Q: The target is a LysR-family helix-turn-helix regulatory protein from Variovorax, possibly just one domain of it: MHQMNSMDMNLLAALDALLSTGSVSAAAERMHLSAPAMSHTLARIREALGDSVLVRAGRKLIPTPRAQAMREPLRRLMADALLLM

The starting binder is an antibody Fv: VH: EVQLVESGGALVQPGRSLRLSCAASGFTFSNSEMHWVRQAPGKGLEWVSGIARSGEPMGYADSVKGRFTISRDNAKNSLYLQVNSLRAEDTALYYCVKDEEDDNPYGISIEGFDYWGQGTLVTVSS VL: DIVMTQFPLSLPVTPGEPASISCRSSQSVLLFDIINVLDWYLQKPGQSPQLLIYLASNRASGVPDRFSGSGSGTDFTLKISRVEAEDVGVYYCMQGFDRSTFGQGTRLEIK

The predicted pose of the binder on its target:
């Protein structure tokens, strides 16, 4: 049951922003973070998942298979969380 | 062939507003991040704002924050910049700028300014 | 904002000789510990800027191999191994890491 303590809602929201905007800068803007803060946030997400999450593919970053599989469940989770607030 | 054609630049008095437009062709517009970069006469380059494929802004330069709004209309292959409360220091040639296309829907773009229009001139003078 | 500082600001060069331009950022532009988001642009007289080098060291399409980029983190260099007359213009570095900012520009002229 260690996953819940190492992954919080702010990390999940940041991951959702990266995957849904397709832009580090747009994700940072949505999260009210600087790019350095977003970079540190990705490092925390990587540690929590034990996964690279994003890898370089030429001039782009692409999600790992695990991160790709999370896209739809994560979008639903964030939508449900918004409804509770 | 990629073409970016800016319009809407004019000579205006301080405090007025303009809407700058960029008509894009020769590529799949919805696959590219788009940007505005300006250059004051005889001066260097200043990034103004960018907009992701999602239509979400990538931020604004501090000098224009709160006064300028970037937007896009993918159905019309068009990029816009609403420029309000214009000041003398906003006088510049405004370039429409495209990054490289990303046909991978899951890709996360790294910023780069591959193609530039010829610019539209905004002059703010009393 | 990340401040980009170029040196020198004016660079007179004899044709056939090498040229070197430095760019320093006020903080690291290394994204996710993977990618230096640092580009070089050339603006020739009367023209729009054009991309030369992306991600510190990669030449854009159609750029001659006499142009090369290097560096990491905060310190970057553009080199031209043998300057030609067509290389005249203003060279800008740009960070795309956090709300893109440009250096002041380096004016390359033929002496």
């Amino acid at each position: 049951m260690h996953q819940m303590n190492s992954m919080d809602m702010n990390l999940l929201a940041a991951l959702d922003a990266l995957l849904s905007t397709g832009s580090v800068s747009a994700a940072a803007e949505r999260m009210h973070l600087s790019a350095p803060a977003m970079s540190h946030t990705l490092a925390r997400i990587r540690e929590a998942l034990g996964d690279s999450v994003l890898v370089r593919a030429g001039r782009k970053l692409i999600p790992t298979p695990r991160a790709q599989a999370m896209r739809e469940p994560l979008r639903r989770l964030m939508a449900d969380a918004l409804l509770l607030m | 062939e990629v073409q970016l054609v800016e319009s809407g630049g004019a000579l205006v008095q301080p405090g007025r507003s303009l809407r700058l437009s960029c008509a894009a062709s020769g590529f799949t517009f919805s696959n590219s991040e788009m940007h505005w970069v300006r250059q004051a006469p005889g001066k260097g380059l200043e990034w103004v704002s960018g907009i992701a494929r999602s239509g979400e802004p990538m931020g604004y330069a501090d000098s224009v924050k709160g006064r300028f709004t970037i937007s896009r209309d993918n159905a019309k292959n068009s990029l816009y910049l609403q420029v309000n409360s214009l000041r003398a220091e906003d006088t510049a040639l405004y370039y429409c700028v495209k990054d490289e296309e990303d046909d991978n829907p899951y890709g996360i773009s790294i910023e780069g300014f591959d193609y530039w229009g010829q610019g539209t001139l905004v002059t703010v003078s009393s | 904002d990340i401040v980009m500082t170029q040196f020198p600001l004016s660079l007179p060069v004899t044709p056939g000789e090498p040229a070197s331009i430095s760019c320093r950022s006020s903080q690291s532009v290394l994204l996710f510990d993977i990618i230096n988001v640092l580009d070089w642009y050339l603006q020739k007289p009367g023209q729009s800027p054009q991309l030369l080098i992306y991600l510190a060291s990669n030449r854009a399409s159609g750029v001659p191999d006499r142009f090369s980029g290097s560096g990491s983190g905060t310190d970057f260099t553009l080199k031209i191994s043998r300057v030609e007359a067509e290389d005249v213009g203003v060279y800008y570095c740009m960070q795309g890491f956090d709300r893109s900012t440009f250096g002041q520009g380096t004016r390359l002229e033929i002496k």

Where do they meet?

A: H: and L: mark the binder's heavy and light chains, numbered sequentially; unprefixed residues are the target's. CDR-H3 lies between G22 and the strand carrying K60 and L61. CDR-L1 reaches a largely hydrophobic patch around V24, L42 and L54, and CDR-H2 meets the helix bearing A26 and R30. All structures and binding changes here are computed, not measured.

Q: In round one, which way, if any, would L:F32→I move predicted binding?

A: Downward. This CDR-L1 phenylalanine rests against V24, S39, L42, L54 and L61. Isoleucine keeps the backbone hydrogen bonds to S39 and R46 but loses V24, L54 and L61, so it is probably too short to span the patch. The start remains the working design.

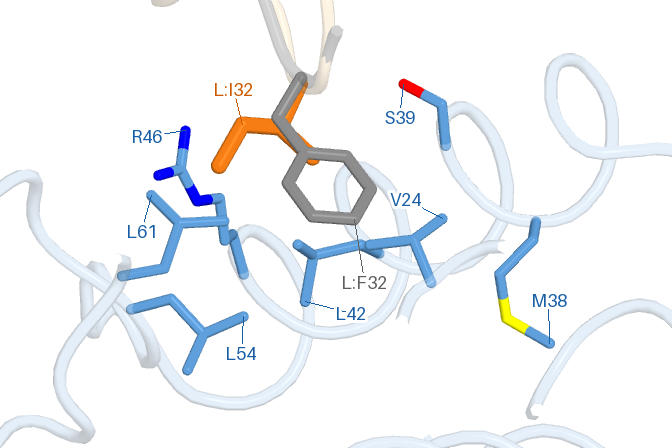
L:F32→I beside V24, L42, L54 and L61, with the old side chain gray, the new one orange and the target blue. Only one of the repeated predictions is pictured each time, with dashes for its possible hydrogen bonds; only those that persist from model to model count as bonds in the text.

Q: Suppose H:E33→T and L:D98→R were present. Would the predicted binder be poorer?

A: Yes, far poorer, and both are dropped. H:E33 in CDR-H1 hydrogen-bonds to S23, and L:D98 in CDR-L3 sits against A35. The variant has no reliable modelled pose, so the contacts cannot show which mutation is responsible.

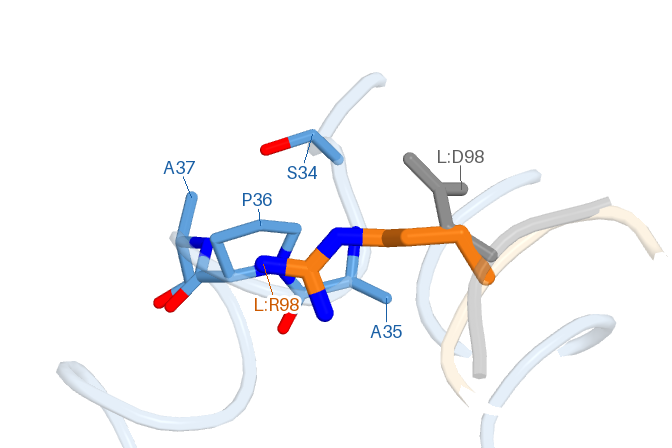
L:D98→R near A35 and P36, superimposed on the earlier design's pose.

Q: Is predicted binding diminished with H:G59→L, H:G112→T and L:F32→N?

A: Yes, greatly, and none is kept. The glycines, in CDR-H2 and CDR-H3, only graze E29 and R59 respectively. No dependable pose emerges. Polar asparagine seems ill suited to L:F32's hydrophobic patch, but either glycine replacement could also matter.

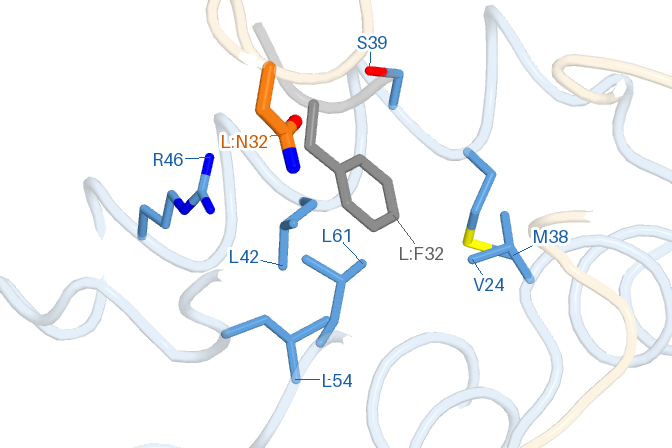
L:F32→N near V24, L42 and L54, overlaid on the earlier design's pose.

Q: Where would H:A52→Y, H:M58→E and H:Y106→T take predicted binding?

A: It stays about level, so the working design stands. The pose shifts: in CDR-H2, the new tyrosine gains packing on S25 and E29, while the glutamate gives up methionine's hold on S25 and A26. In CDR-H3, threonine largely loses the contact with P63, Q68 and R71. The H:E56 salt bridge to R30 also goes, but new hydrogen bonds to S25 and E29 may compensate.

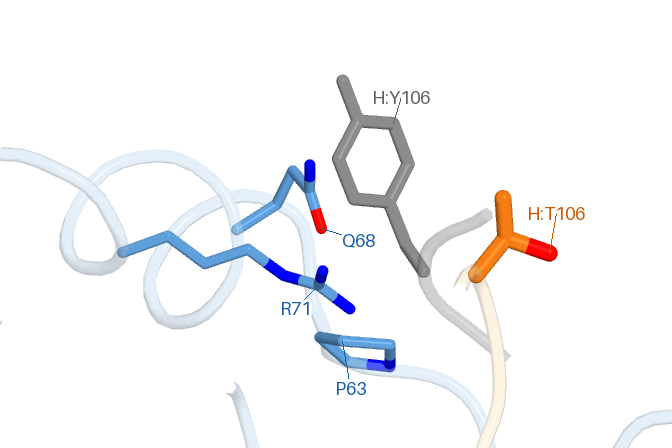
H:Y106→T with P63, Q68 and R71.

Q: Suppose the round brings H:E56→T and L:F32→L. Is the modelled binder poorer?

A: Yes, much poorer, so both are discarded. Threonine in CDR-H2 trades the R30 salt bridge for a hydrogen bond to E29. Leucine, like isoleucine earlier, misses V24, L54 and L61. That again suggests the patch needs the ring, though the two effects cannot be separated.

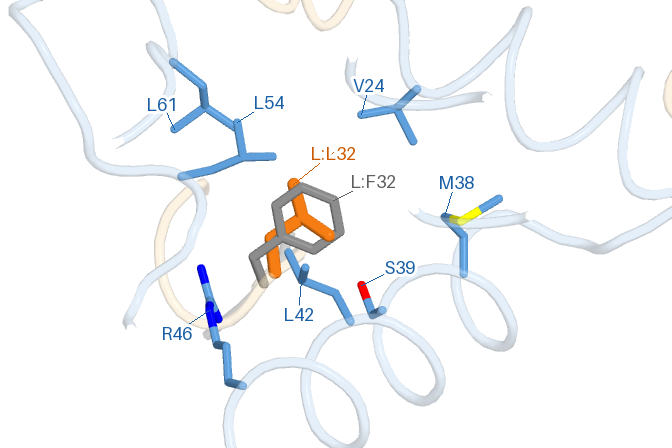
L:F32→L with V24, L42, L54 and L61.

Q: Is predicted binding diminished in the H:G107→S variant?

A: No; it is enhanced, and this becomes the working design. The CDR-H3 glycine only brushes G22, L61 and I62. Serine packs against K60, and H:D102 gains a salt bridge to that lysine. A small side chain may add contact while steadying a flexible loop.

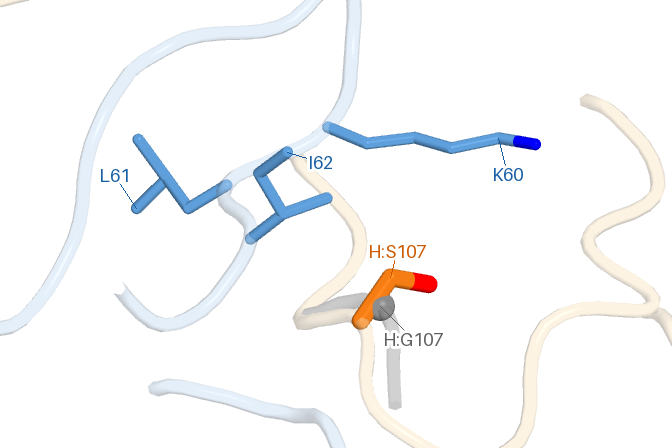
H:G107→S beside K60, L61 and I62.

Q: In what direction would H:P57→K with H:G112→L move predicted binding?

A: Sharply downward; neither stays. Both original residues make only glancing contact, and their replacements add nothing firm. Yet H:E56 loses R30, H:M58 loses S25 and H:I110 loses its packing on R59. The proline and glycine may be shaping CDR-H2 and CDR-H3 for their neighbours.

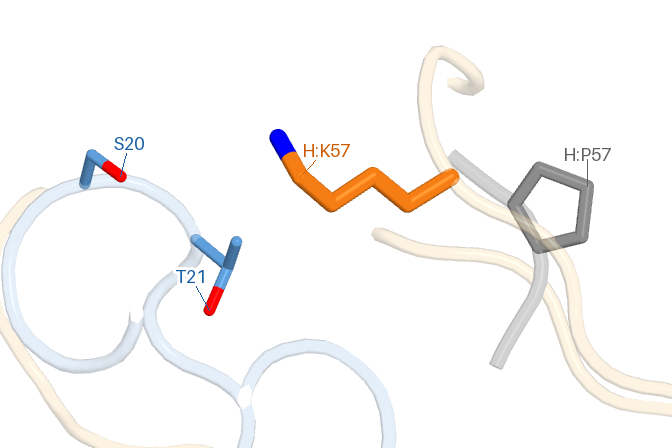
H:P57→K near S20 and T21, with the old binder superimposed on the new pose.

Q: Suppose H:D102→N and H:E111→N were present. Would the predicted binder be poorer?

A: No, better, and both join the working design. In CDR-H3, H:N102 still packs on K60 but without the salt bridge, and H:N111 gives up the hydrogen bond to S25 and skims R59. H:S107 moves from K60 to I62. These contacts don't explain the gain; possibly neutral amides cost less to bury than carboxylates.

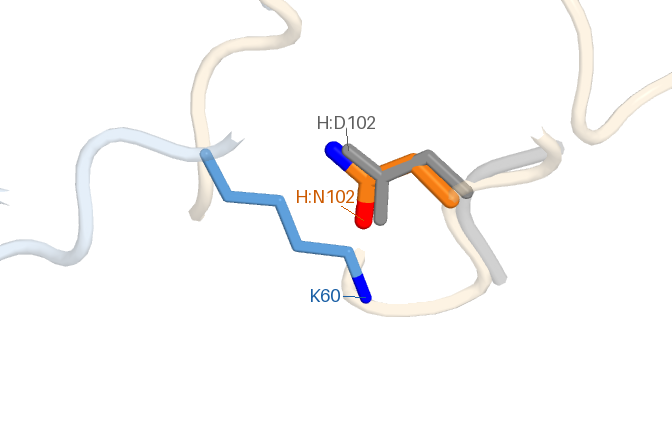
H:D102→N beside K60.

Q: Is modelled binding diminished by L:F97→T?

A: No, it is about the same, and the mutation is not adopted. The CDR-L3 ring lies against P36, whereas threonine only grazes V24, S25 and A35. Contacts elsewhere come and go, including a new H:E100 salt bridge to K60. This ring appears dispensable.

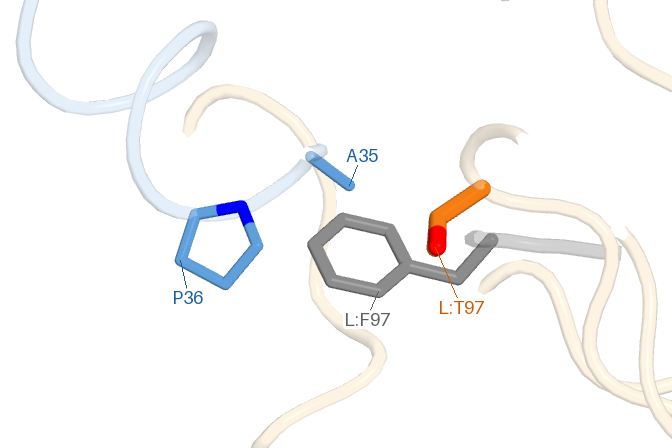
L:F97→T with A35 and P36.

Q: Which way would H:S54→A, H:P105→I and H:I110→L send predicted binding?

A: Far downward, so all are dropped. Alanine in CDR-H2 loses serine's contact with T21, and H:E56 and H:M58 let go of R30 and S25. In CDR-H3, position 105 stays peripheral, and leucine keeps isoleucine's contacts with R59 and L61. A displaced CDR-H2 or the missing proline could be responsible.

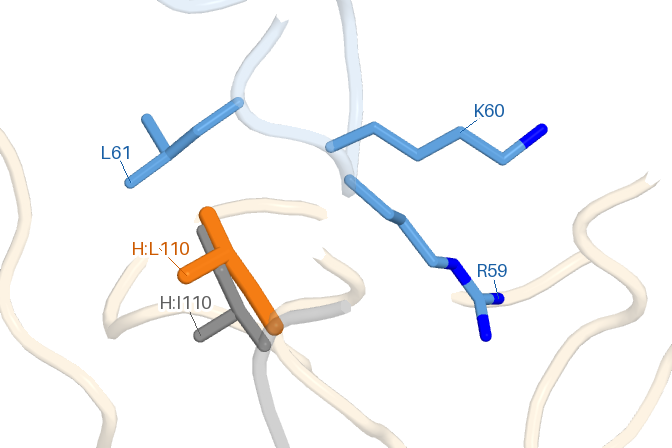
H:I110→L with R59, K60 and L61.

Q: Suppose H:R53→Y and H:G112→R were present. Is the modelled binder poorer?

A: Yes, far poorer, and the working design is unchanged. Tyrosine in CDR-H2 skims T21 and G22, as arginine did. H:R112 puts positive charge beside R59, which loses its salt bridge to H:D114 and its backbone bond to H:I110. Repulsion may contribute, but threonine and leucine here also accompanied large drops, hinting that any side chain disturbs the loop.

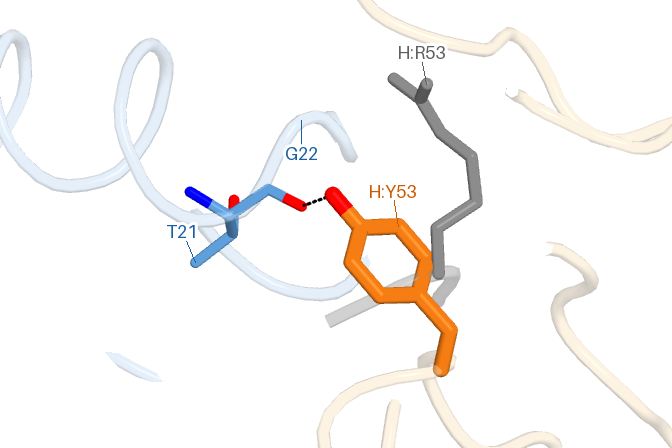
H:R53→Y near T21 and G22.

Q: Is predicted binding diminished with H:G59→Y, L:Y54→Q and L:D98→F?

A: Yes, diminished, and none is retained. H:Y59 gains packing on A26 and E29, and L:F98 exchanges P36 for A28 while keeping A35. However, glutamine loses the framework tyrosine's packing on R59, and CDR-H2 again releases R30 and S25. The added aromatic contacts seem not to repay those losses.

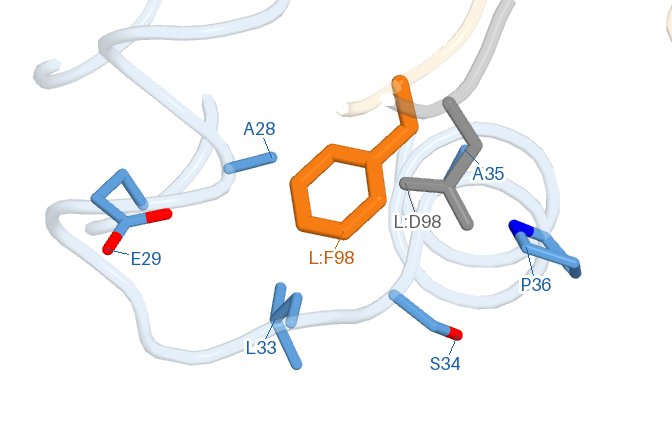
L:D98→F with A28, A35 and P36.

Q: In what direction would H:E33→D, H:D99→N and L:F97→T move predicted binding?

A: Upward, and all three enter the working design. H:D33 remains at the fringe of S23, H:N99 in CDR-H3 now grazes R59, and L:T97 gives up packing on P36. Elsewhere, H:R53 hydrogen-bonds to G22's backbone, H:E101's backbone bonds to K60, and H:E56 packs on A26. L:F97→T alone was neutral, so the heavy-chain mutations probably contribute, perhaps by letting the loops settle.

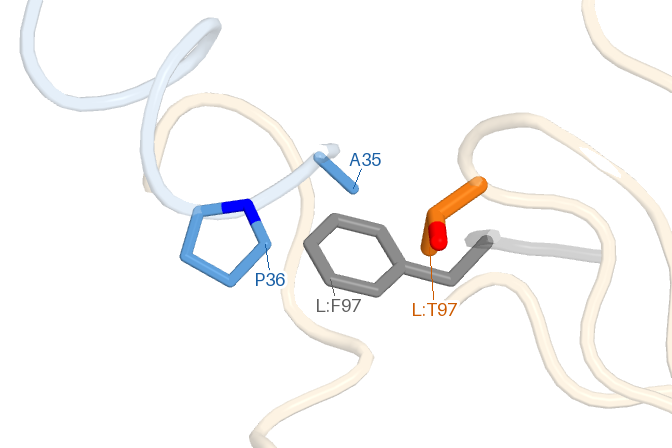
L:F97→T near A35 and P36.

Q: Suppose H:Y106→R and H:S109→Y were present. Would the predicted binder be poorer?

A: Yes, much poorer; both are rejected. Arginine keeps contact with Q68 and R71, though it brings like charge near the latter. Tyrosine preserves the backbone bonds to G22 and V24 and adds packing on R59 and K60. But the H:R53 and H:E101 hydrogen bonds disappear, as does H:I108's packing on V24, suggesting a crowded CDR-H3.

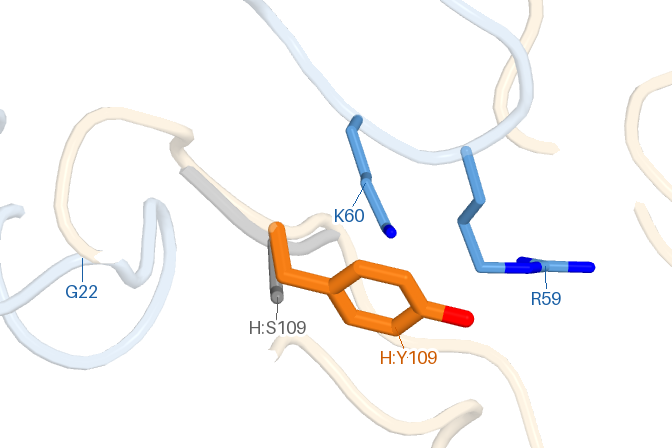
H:S109→Y with G22, R59 and K60.

Q: Is modelled binding diminished with H:N111→H and L:L55→F?

A: Yes, severely, and neither is kept. In the working design, H:N111 now hydrogen-bonds to S25 and, through backbone, to R59; histidine retains S25 but loses R59. In CDR-L2, phenylalanine still touches R59 but exchanges G58 for R56. Larger rings may fit poorly around R59, although these modest contact changes hardly explain so large a drop.

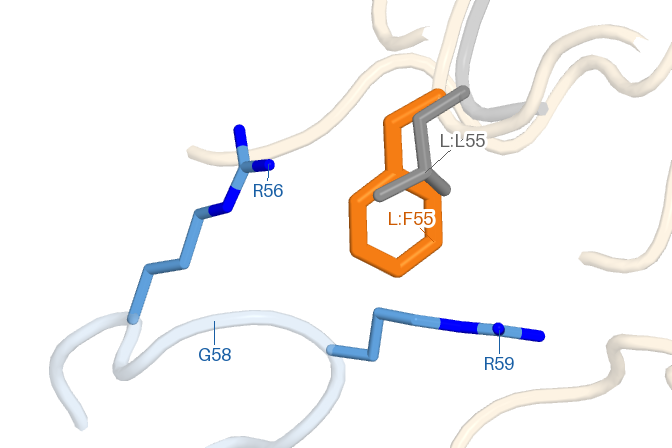
L:L55→F with R56, G58 and R59.

Q: Where would L:F32→Y, L:Y54→L and L:N58→F take predicted binding?

A: Far downward, with no trustworthy pose, so all are dropped. L:Y54 and CDR-L2's L:N58 only brush R59 and R56 respectively, whereas L:F32 now also reaches L18 and M38. A tyrosine hydroxyl might be hard to accommodate in that hydrophobic setting, but it is not tested alone.

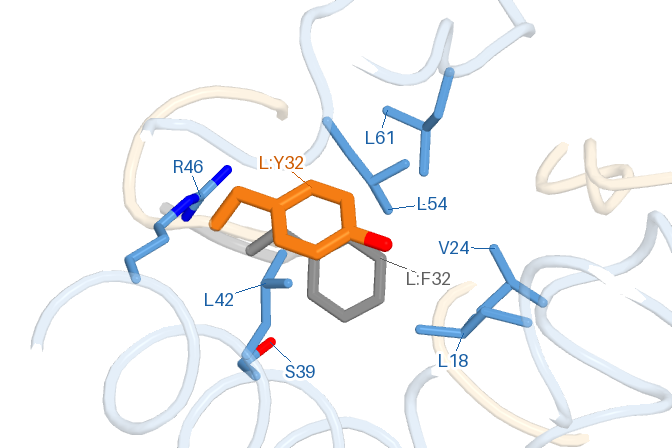
L:F32→Y near L18, V24, L42 and L54, superimposed on the earlier design's pose.

Q: Which design is best overall?

A: The working design from round thirteen, carrying H:E33→D, H:D99→N, H:D102→N, H:G107→S, H:E111→N and L:F97→T. It is predicted to bind far better than the start, with a confidently modelled interface: VH: EVQLVESGGALVQPGRSLRLSCAASGFTFSNSDMHWVRQAPGKGLEWVSGIARSGEPMGYADSVKGRFTISRDNAKNSLYLQVNSLRAEDTALYYCVKNEENDNPYSISINGFDYWGQGTLVTVSS VL: DIVMTQFPLSLPVTPGEPASISCRSSQSVLLFDIINVLDWYLQKPGQSPQLLIYLASNRASGVPDRFSGSGSGTDFTLKISRVEAEDVGVYYCMQGTDRSTFGQGTRLEIK

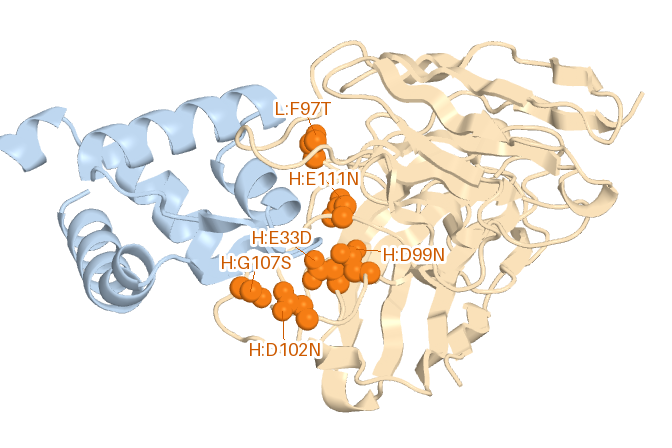
The final complex, with the target pale blue, the binder pale orange and side chains that differ from the start as orange spheres.

Q: What does this target want from a binder?

A: The predictions favor phenylalanine at L:32, spanning the hydrophobic patch of V24, L42, L54 and L61. Beside it, H:I108 packs on L18 and L54, while the backbone of H:108 to H:110 bonds to L61, G22, V24 and R59. Small serines at H:107 and H:109 suit that stretch.

Asparagines at H:99, H:102 and H:111 are favored over acids despite nearby R59 and K60, though each arrives with other mutations. Acids still pair with target arginines, L:D39 with R59 and H:E56 with R30, and H:M58 covers S25 and A26. The ring at L:97 appears optional.

The predictions argue against shrinking L:F32. Less certainly, since these mutations come in groups, they argue against making it polar, replacing H:G112 or the loop prolines, and crowding R59 with bulk or positive charge.